# Designing a minibinder against a Lar family protein

A surface that mixes exposed hydrophobic side chains with charged groups poses a chemical problem: a binder has to cover it without leaving polar atoms cut off from water and unpaired. The target here, a Lar family restriction alleviation protein from Bacteroidota, presented such a surface.

Target sequence: MNFCPVCGYPLGDYNPWGDDGNTPTYNICPCCGVEWGNEDYTPESRMEYRNKWIAGGAKWFDPQKKPANWNLEEQLKNIAYETDR

Starting binder, 71 residues: NRVIELLIEYVKKEFPNMPPSEFEEFKRKIQTSDPGFLSRQLIKIIAAEAAGDEEAIYELVKQLVLRVLNQ

Predicted complex (target, then binder):
Amino acid sequence: MNFCPVCGYPLGDYNPWGDDGNTPTYNICPCCGVEWGNEDYTPESRMEYRNKWIAGGAKWFDPQKKPANWNLEEQLKNIAYETDR
Amino acid sequence: NRVIELLIEYVKKEFPNMPPSEFEEFKRKIQTSDPGFLSRQLIKIIAAEAAGDEEAIYELVKQLVLRVLNQ
């Protein structure tokens, strides 16, 4: 199970940074709107994008993909788990 | 502008029922979109088309419309 490295949106088997984890795809997260490779290429840029997105109200880039029971704090746990590694 | 012309054609194909006022706004805003983003999006759309992945084409064009209209 893969997650958006910015917001924790579940991506199933899709690797936003390619099969090797180091090849930017430049695809866009439907939740936070990050372009993987462009705006999240360092730990600092990833955190900066996340903080701006949260401060802006954590709005969905594609609202049609937002689940009915969506919870920001629960989704962000997917990032904290990967960071602890 | 050639990248922009190609992207507009993909939007017409994938969203033929887009309200005319929204399409005119899209055509206006894309003129000032980041050229890097537009080029990357076009490359992804062309790759999806070469792979015959119609769902990917649709999603990439939808992302283009969403990013341009919300910029």
């Amino acid at each position: 199970m893969n997650f958006c490295p910015v917001c924790g949106y579940p991506l199933g088997d899709y690797n936003p940074w390619g099969d090797d984890g180091n090849t930017p795809t430049y695809n866009i997260c439907p939740c936070c709107g990050v372009e993987w490779g462009n705006e999240d290429y360092t730990p600092e840029s990833r955190m900066e994008y996340r903080n701006k997105w949260i401060a802006g109200g954590a709005k969905w880039f594609d609202p049609q993909k937002k689940p009915a029971n969506w919870n920001l704090e629960e989704q962000l746990k997917n990032i904290a788990y990967e960071t602890d590694r | 502008n050639r990248v922009i012309e190609l992207l507009i054609e993909y939007v017409k194909k994938e969203f033929p029922n887009m309200p005319p006022s929204e399409f005119e706004e899209f055509k206006r805003k894309i003129q000032t979109s980041d050229p890097g983003f537009l080029s990357r999006q076009l490359i992804k759309i062309i790759a999806a088309e070469a792979a015959g992945d119609e769902e990917a084409i649709y999603e990439l064009v939808k992302q283009l419309v969403l990013r341009v209209l919300n910029q």

Every structure and binding outcome described here was computed rather than measured. Each step applied its edits to the running best, initially the starting binder.

## The charged edge of helix 4

The first step made I to R at position 46 and K to R at position 62. Predicted affinity showed no real departure from the running best, and neither edit was kept. Position 46, on helix 3, had no steady target contact either way. On helix 4, R62 retained the lysine's salt bridge to target D62 and hydrogen bond to target Q64, but lay near the like charge of target K65, which lost its bridge to binder E59.

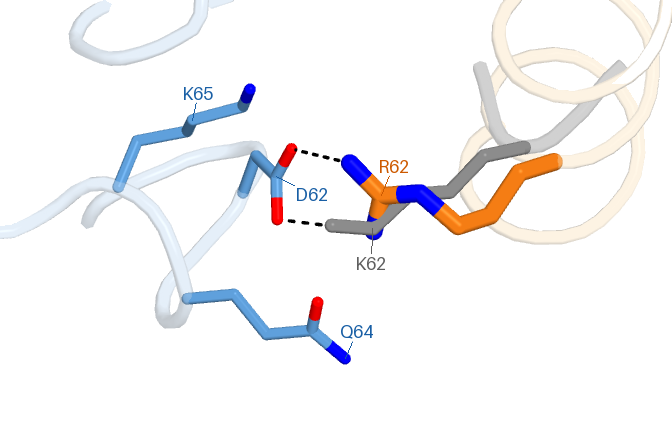
K to R at position 62 with target D62, Q64 and K65; the old side chain is gray, the new one orange and target residues blue. Here and below, any dashes link polar atoms that lie close in one sampled model; a bond that most other predictions lack is treated as absent in the text.

## Where helices 3 and 4 met the target

Binding with R to I at position 40 and Q to I at position 63 was predicted to worsen greatly. On helix 3, R40 had lain against target Y26 and E35, forming a salt bridge with the latter; on helix 4, Q63 had rested on target I28 and F61. The variant could not be placed reliably, so its contacts were unknown.

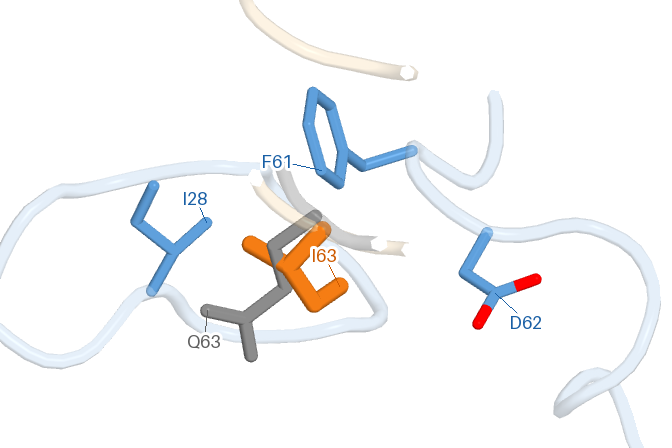
Q to I at position 63 with target I28, F61 and D62.

Next, R to E at position 40 and Q to L at position 63 were examined. Modelled binding was sharply diminished, again without a trustworthy arrangement. Glutamate would plausibly repel target E35, which arginine had attracted, but its effect could not be separated from the leucine's.

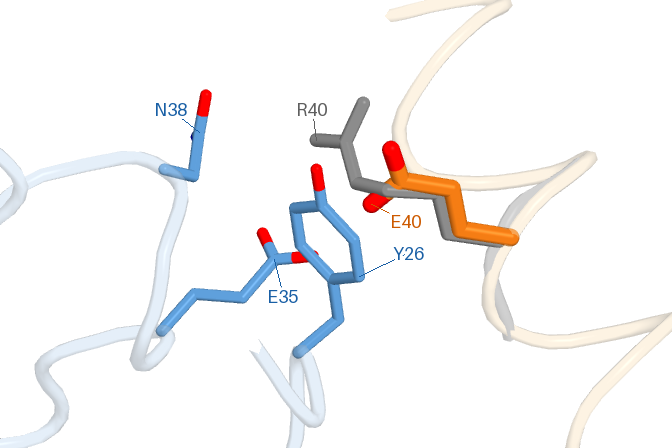
R to E at position 40, laid onto the earlier pose, with target Y26, E35 and N38.

If tested, L to F at position 66 with R to Y at position 67 would be expected to come out far behind the running best. Both original helix 4 residues had leaned on target F61; L66 also met target D62, and R67 hydrogen bonded to the backbone of target G33. The added rings may have crowded this patch, though no dependable complex emerged to show it.

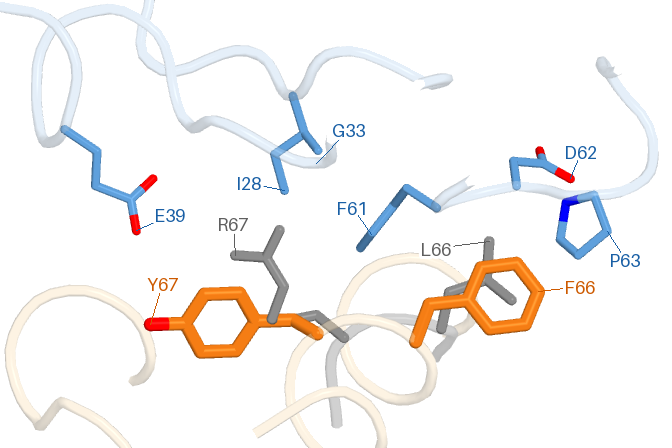
L to F at position 66 and R to Y at position 67 with target I28, G33, E39, F61, D62 and P63.

Computed against the running best, E to H at position 14 with Q to R at position 41 was strongly positive for binding, and both edits were carried forward. Position 14, on helix 1, made no steady target contact before or after. On helix 3, Q41 had only grazed target I28, whereas the longer R41 packed against it. Nearby, binder K44 shifted its hydrogen bond from the backbone of target Y26 to that of T25, and gained packing and a hydrogen bond with target N27. These changes suggested a role for R41, although neither edit was tried alone.

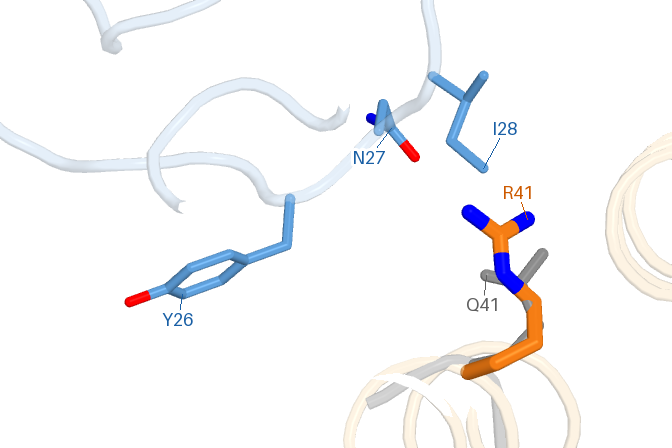
Q to R at position 41 with target Y26, N27 and I28.

Judged against this new running best, E to Y at position 59 with Q to I at position 63 conferred much weaker predicted binding. On helix 4, Y59 lay against target K65 but could not reproduce the glutamate's salt bridge. I63 still covered target I28 and F61, yet lacked the amide with which Q63 now hydrogen bonded to the I28 backbone. Binder R41 also lost its hold on I28. Packing apparently did not repay the polar losses.

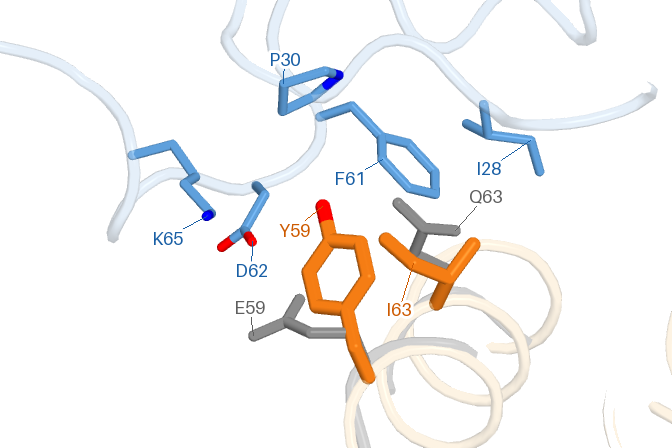
Q to I at position 63 and E to Y at position 59 with target I28, P30, F61, D62 and K65.

For R to K at position 40 with L to P at position 66, predicted affinity declined steeply, and the binder's placement became uncertain. R40 had touched target Y26 and N38 and bridged to E35, while L66 had covered target F61 and D62. Proline lacks a backbone NH and may have disrupted helix 4, though the lysine could also have contributed.

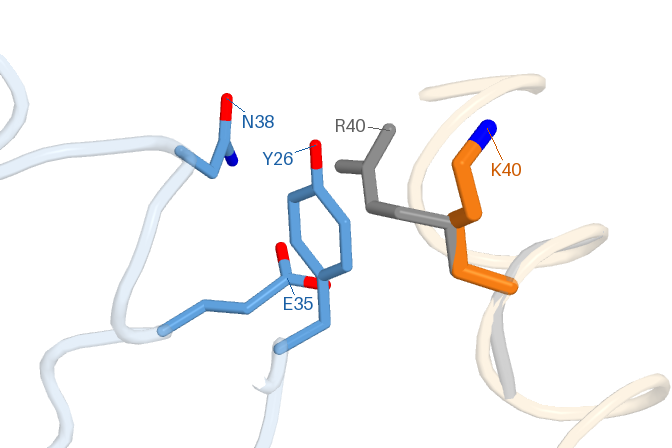
R to K at position 40, laid onto the earlier pose, with target Y26, E35 and N38.

Binding with K to L at position 44 and Q to I at position 63 was predicted to worsen. L44 kept contact with target Y26 but gave up the hydrogen bonds to target T25 and N27, and I63 again lost the bond to the target I28 backbone. Binder R41 left I28 for the target Y26 backbone and E35, evidently without fully compensating.

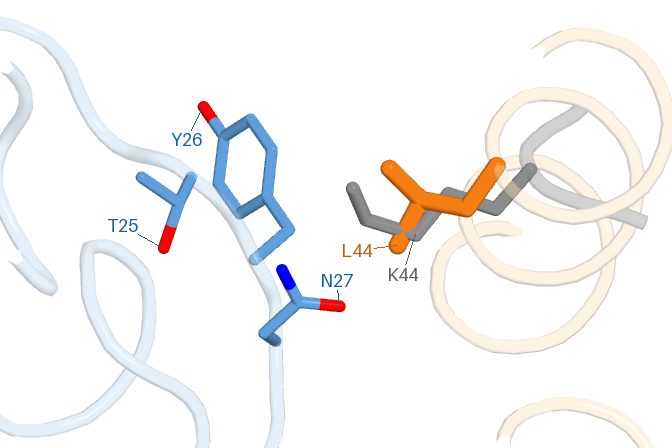
K to L at position 44 with target T25, Y26 and N27.

## The helices behind the contact surface

The next step examined E to D at position 5 and K to V at position 27. Predicted binding was enhanced, and this design became the running best. Neither position, on helices 1 and 2 respectively, touched the target steadily before or after. Binder R67 gained a salt bridge with target E35, so an indirect effect was possible, but the contacts did not explain how the edits acted.

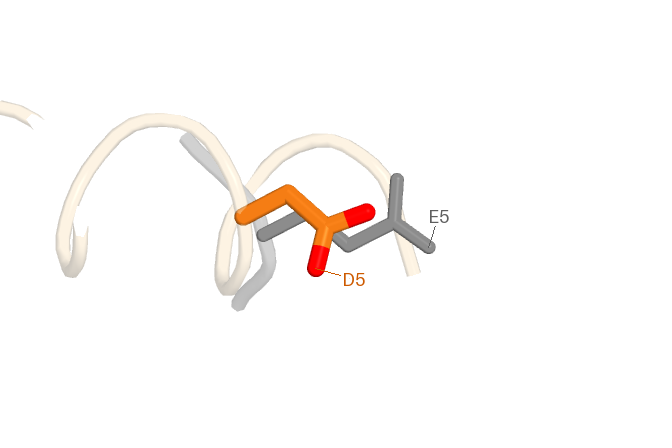
E to D at position 5, with no target residue close enough to be drawn.

## Helix 4 around target F61

If tested, E to L at position 59 with L to Y at position 66 would be expected to fall far behind the running best. The edits removed the charge that paired with target K65 and put a bulkier side chain where leucine had met target F61 and D62. With no reliable model of the complex, either remained a possible cause.

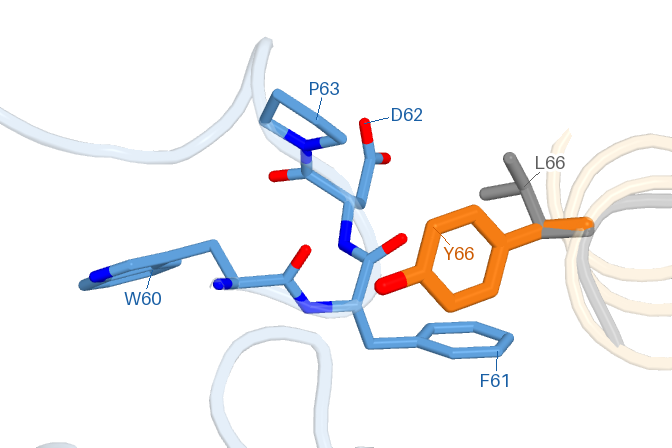
L to Y at position 66, laid onto the earlier pose, with target W60, F61, D62 and P63.

The computed outcome of L to V at position 66 with N to I at position 70 was strongly negative for binding. I70 settled against target F61, which asparagine had only brushed. However, the shorter V66 kept F61 while losing target D62, and binder Q63 lost its bond to the target I28 backbone. Extra hydrophobic contact seemingly could not offset these losses.

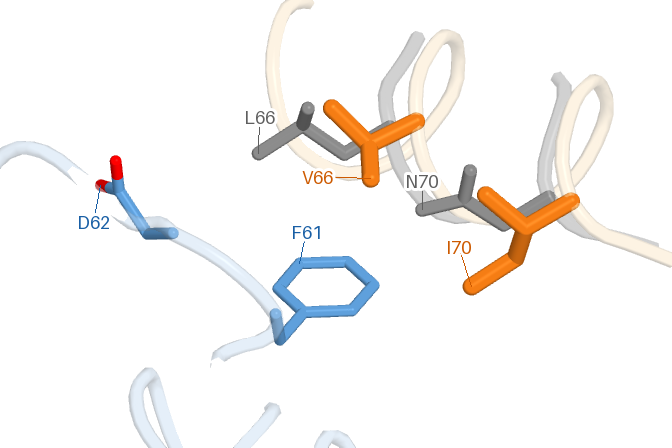
L to V at position 66 and N to I at position 70 with target F61 and D62.

Judged against the running best, K to R at position 62 with R to E at position 67 conferred greatly diminished binding in the prediction. R67 had bonded to the target G33 backbone and bridged to target E35 and E39; E67 kept only the packing against target F61. R62 still paired with target D62, but lost target Q64 and approached K65. Because R62 had appeared earlier in a neutral step, the charge reversal was the likelier cause.

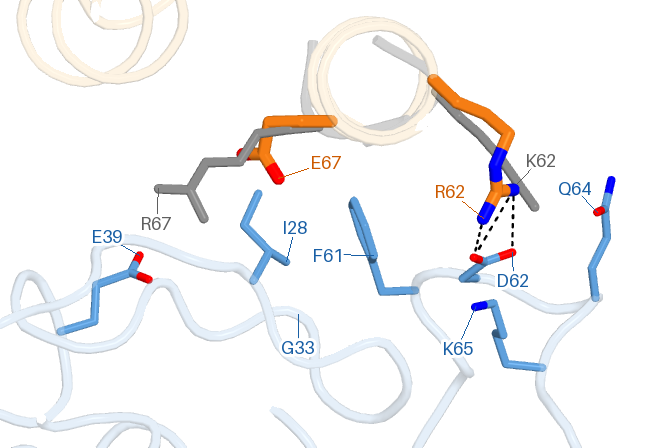
R to E at position 67 and K to R at position 62 with target I28, G33, E39, F61, D62, Q64 and K65.

## Along target T25 to I28

For K to L at position 44 with E to D at position 59, predicted affinity showed a large decline. L44 again retained only target Y26. D59 preserved the negative charge but hardly reached target K65, suggesting that length mattered too. Binder R67 lost its salt bridges, while R41 and Q63 gained hydrogen bonds that did not rescue the design.

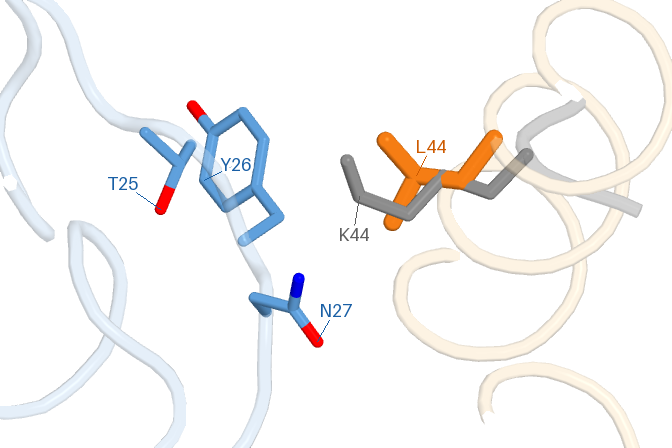
K to L at position 44 beside target T25, Y26 and N27.

Modelled binding with R to W at position 41 and L to R at position 66 worsened markedly. W41 still lay on target I28, and R66 kept target F61 while forming a salt bridge with D62. The cost may have fallen on their neighbors: binder K44 lost packing with target N27, and binder K62 and Q63 lost their hydrogen bonds to the target.

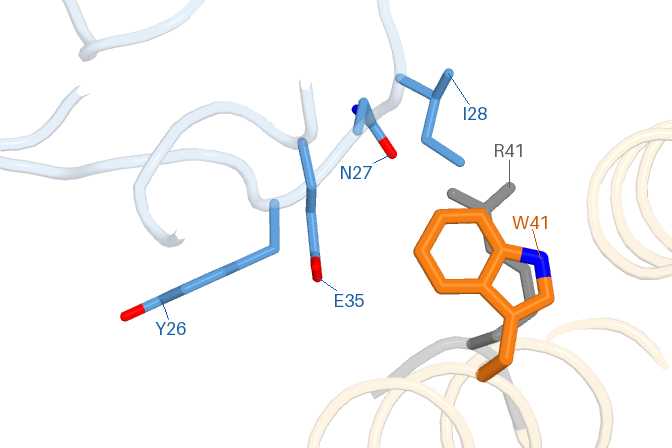
R to W at position 41 with target Y26, N27, I28 and E35.

Then E to D at position 59 and Q to M at position 63 were examined. Predicted binding was greatly diminished. D59 lost target K65, and binder R67 lost its bridge to target E35. M63 extended its packing to target P30 but, like isoleucine, could not reproduce glutamine's bond to the target I28 backbone.

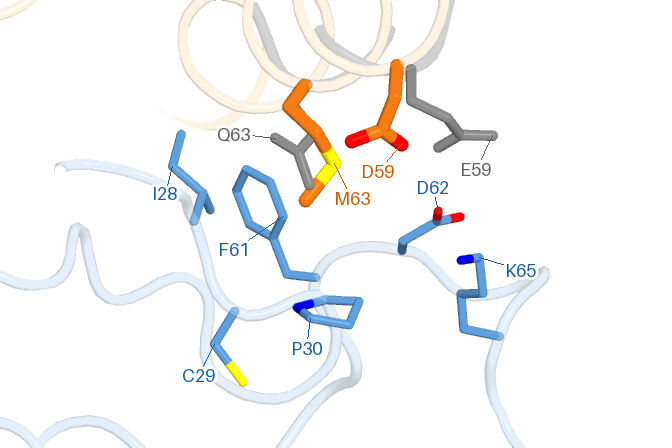
Q to M at position 63 and E to D at position 59 with target I28, C29, P30, F61, D62 and K65.

If tested, K to Q at position 44 with R to L at position 67 would be expected to trail the running best by a wide margin. Q44 kept the hydrogen bonds to target T25 and N27 and added one to the Y26 backbone. L67 retained target F61 but none of arginine's polar contacts. That pointed toward position 67, although losing the charge at position 44 might also have mattered.

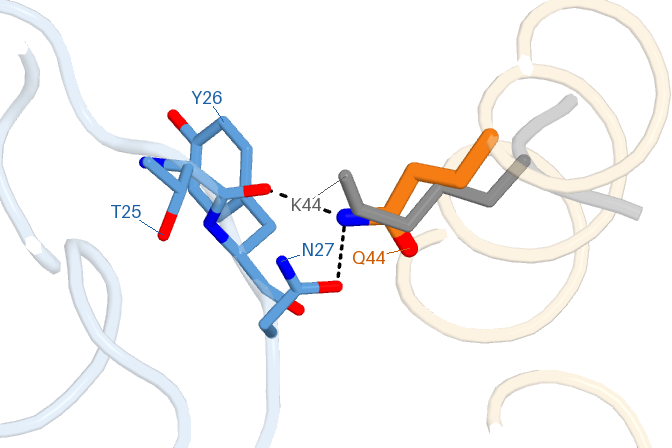
K to Q at position 44 with target T25, Y26 and N27.

## The acidic patch around target E35

Computed against the running best, R to H at position 40 with K to I at position 44 was heavily negative for binding. Both new side chains rested on target Y26, but H40 lost the bridge to target E35, and I44 lost the bonds to target T25 and N27. Covering the tyrosine was apparently insufficient.

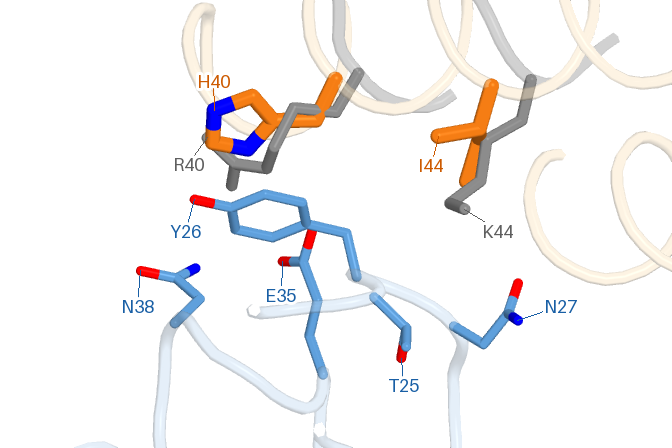
K to I at position 44 and R to H at position 40 with target T25, Y26, N27, E35 and N38.

Judged against the running best, R to K at position 40 with L to A at position 60 conferred far weaker predicted binding. On helix 4, A60 lost only a marginal contact with target N27. K40 stayed on target Y26 but made no bridge to E35, perhaps for want of arginine's reach. Although binder R41 picked up E35, binder R67 lost its salt bridges and Q63 its hydrogen bond.

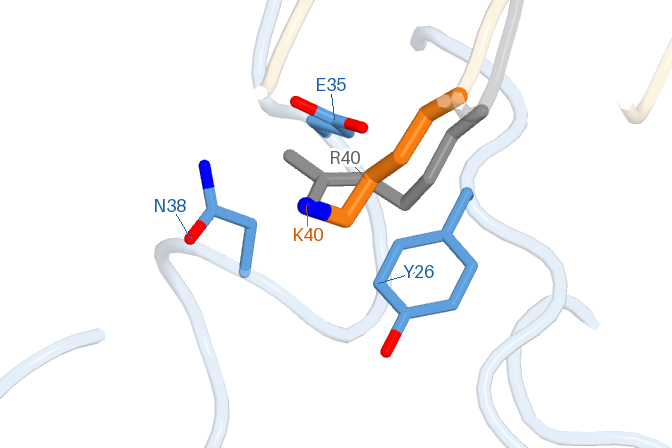
R to K at position 40 with target Y26, E35 and N38.

For D to F at position 34 with R to N at position 67, predicted affinity declined sharply. Binder D34, in a loop, had skimmed target N38, and F34 found no steady partner. The short, neutral N67 scarcely reached target F61 and lost target G33, E35 and E39. Binder Q63 also lost its hydrogen bond and its contact with F61, consistent with a loosening of helix 4 from the target.

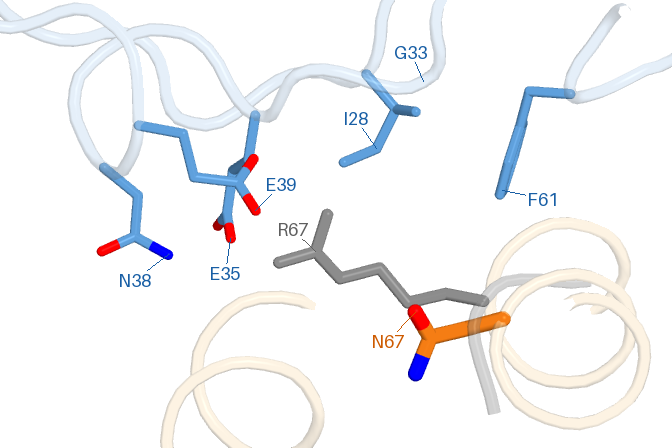
R to N at position 67 with target I28, G33, E35, N38, E39 and F61.

## The interface as a whole

The best design overall carried E to H at position 14, Q to R at position 41, E to D at position 5 and K to V at position 27. It was predicted to bind far better than the start.

Final binder: NRVIDLLIEYVKKHFPNMPPSEFEEFVRKIQTSDPGFLSRRLIKIIAAEAAGDEEAIYELVKQLVLRVLNQ

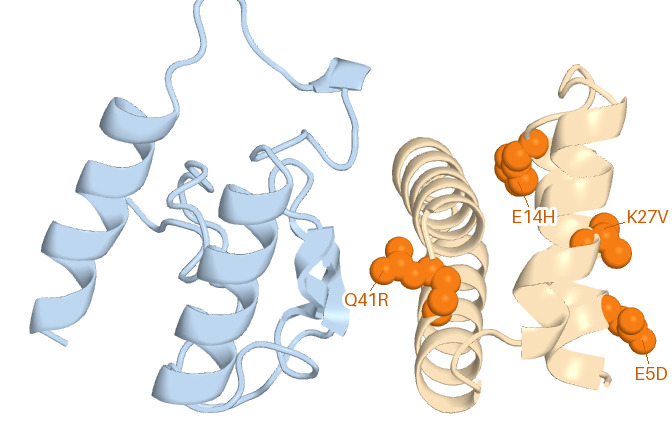
The final complex, with the target pale blue, the binder pale orange and side chains that differ from the start as orange spheres.

The predictions favored long polar side chains that both packed on the target and satisfied nearby polar groups, although paired edits left each position's role an inference. On helix 3, they favored R40 for target Y26 and E35, and K44 for target T25, Y26 and N27, with R41 and the never edited F37 covering target I28. On helix 4, they favored E59 for target K65, a positive charge at position 62 for target D62, and the Q63 amide for the target I28 backbone. Binder L66 supplied a medium-sized aliphatic contact with target F61 and D62, while R67 combined packing on F61 with polar contacts to target G33, E35 and E39.

The predictions disfavored trading these hydrogen bonds and salt bridges for hydrophobic contact alone, shortening the side chains at positions 40 and 59 even with charge preserved, placing acids at positions 40 or 67, and replacing L66 with an aromatic ring, valine, proline or arginine.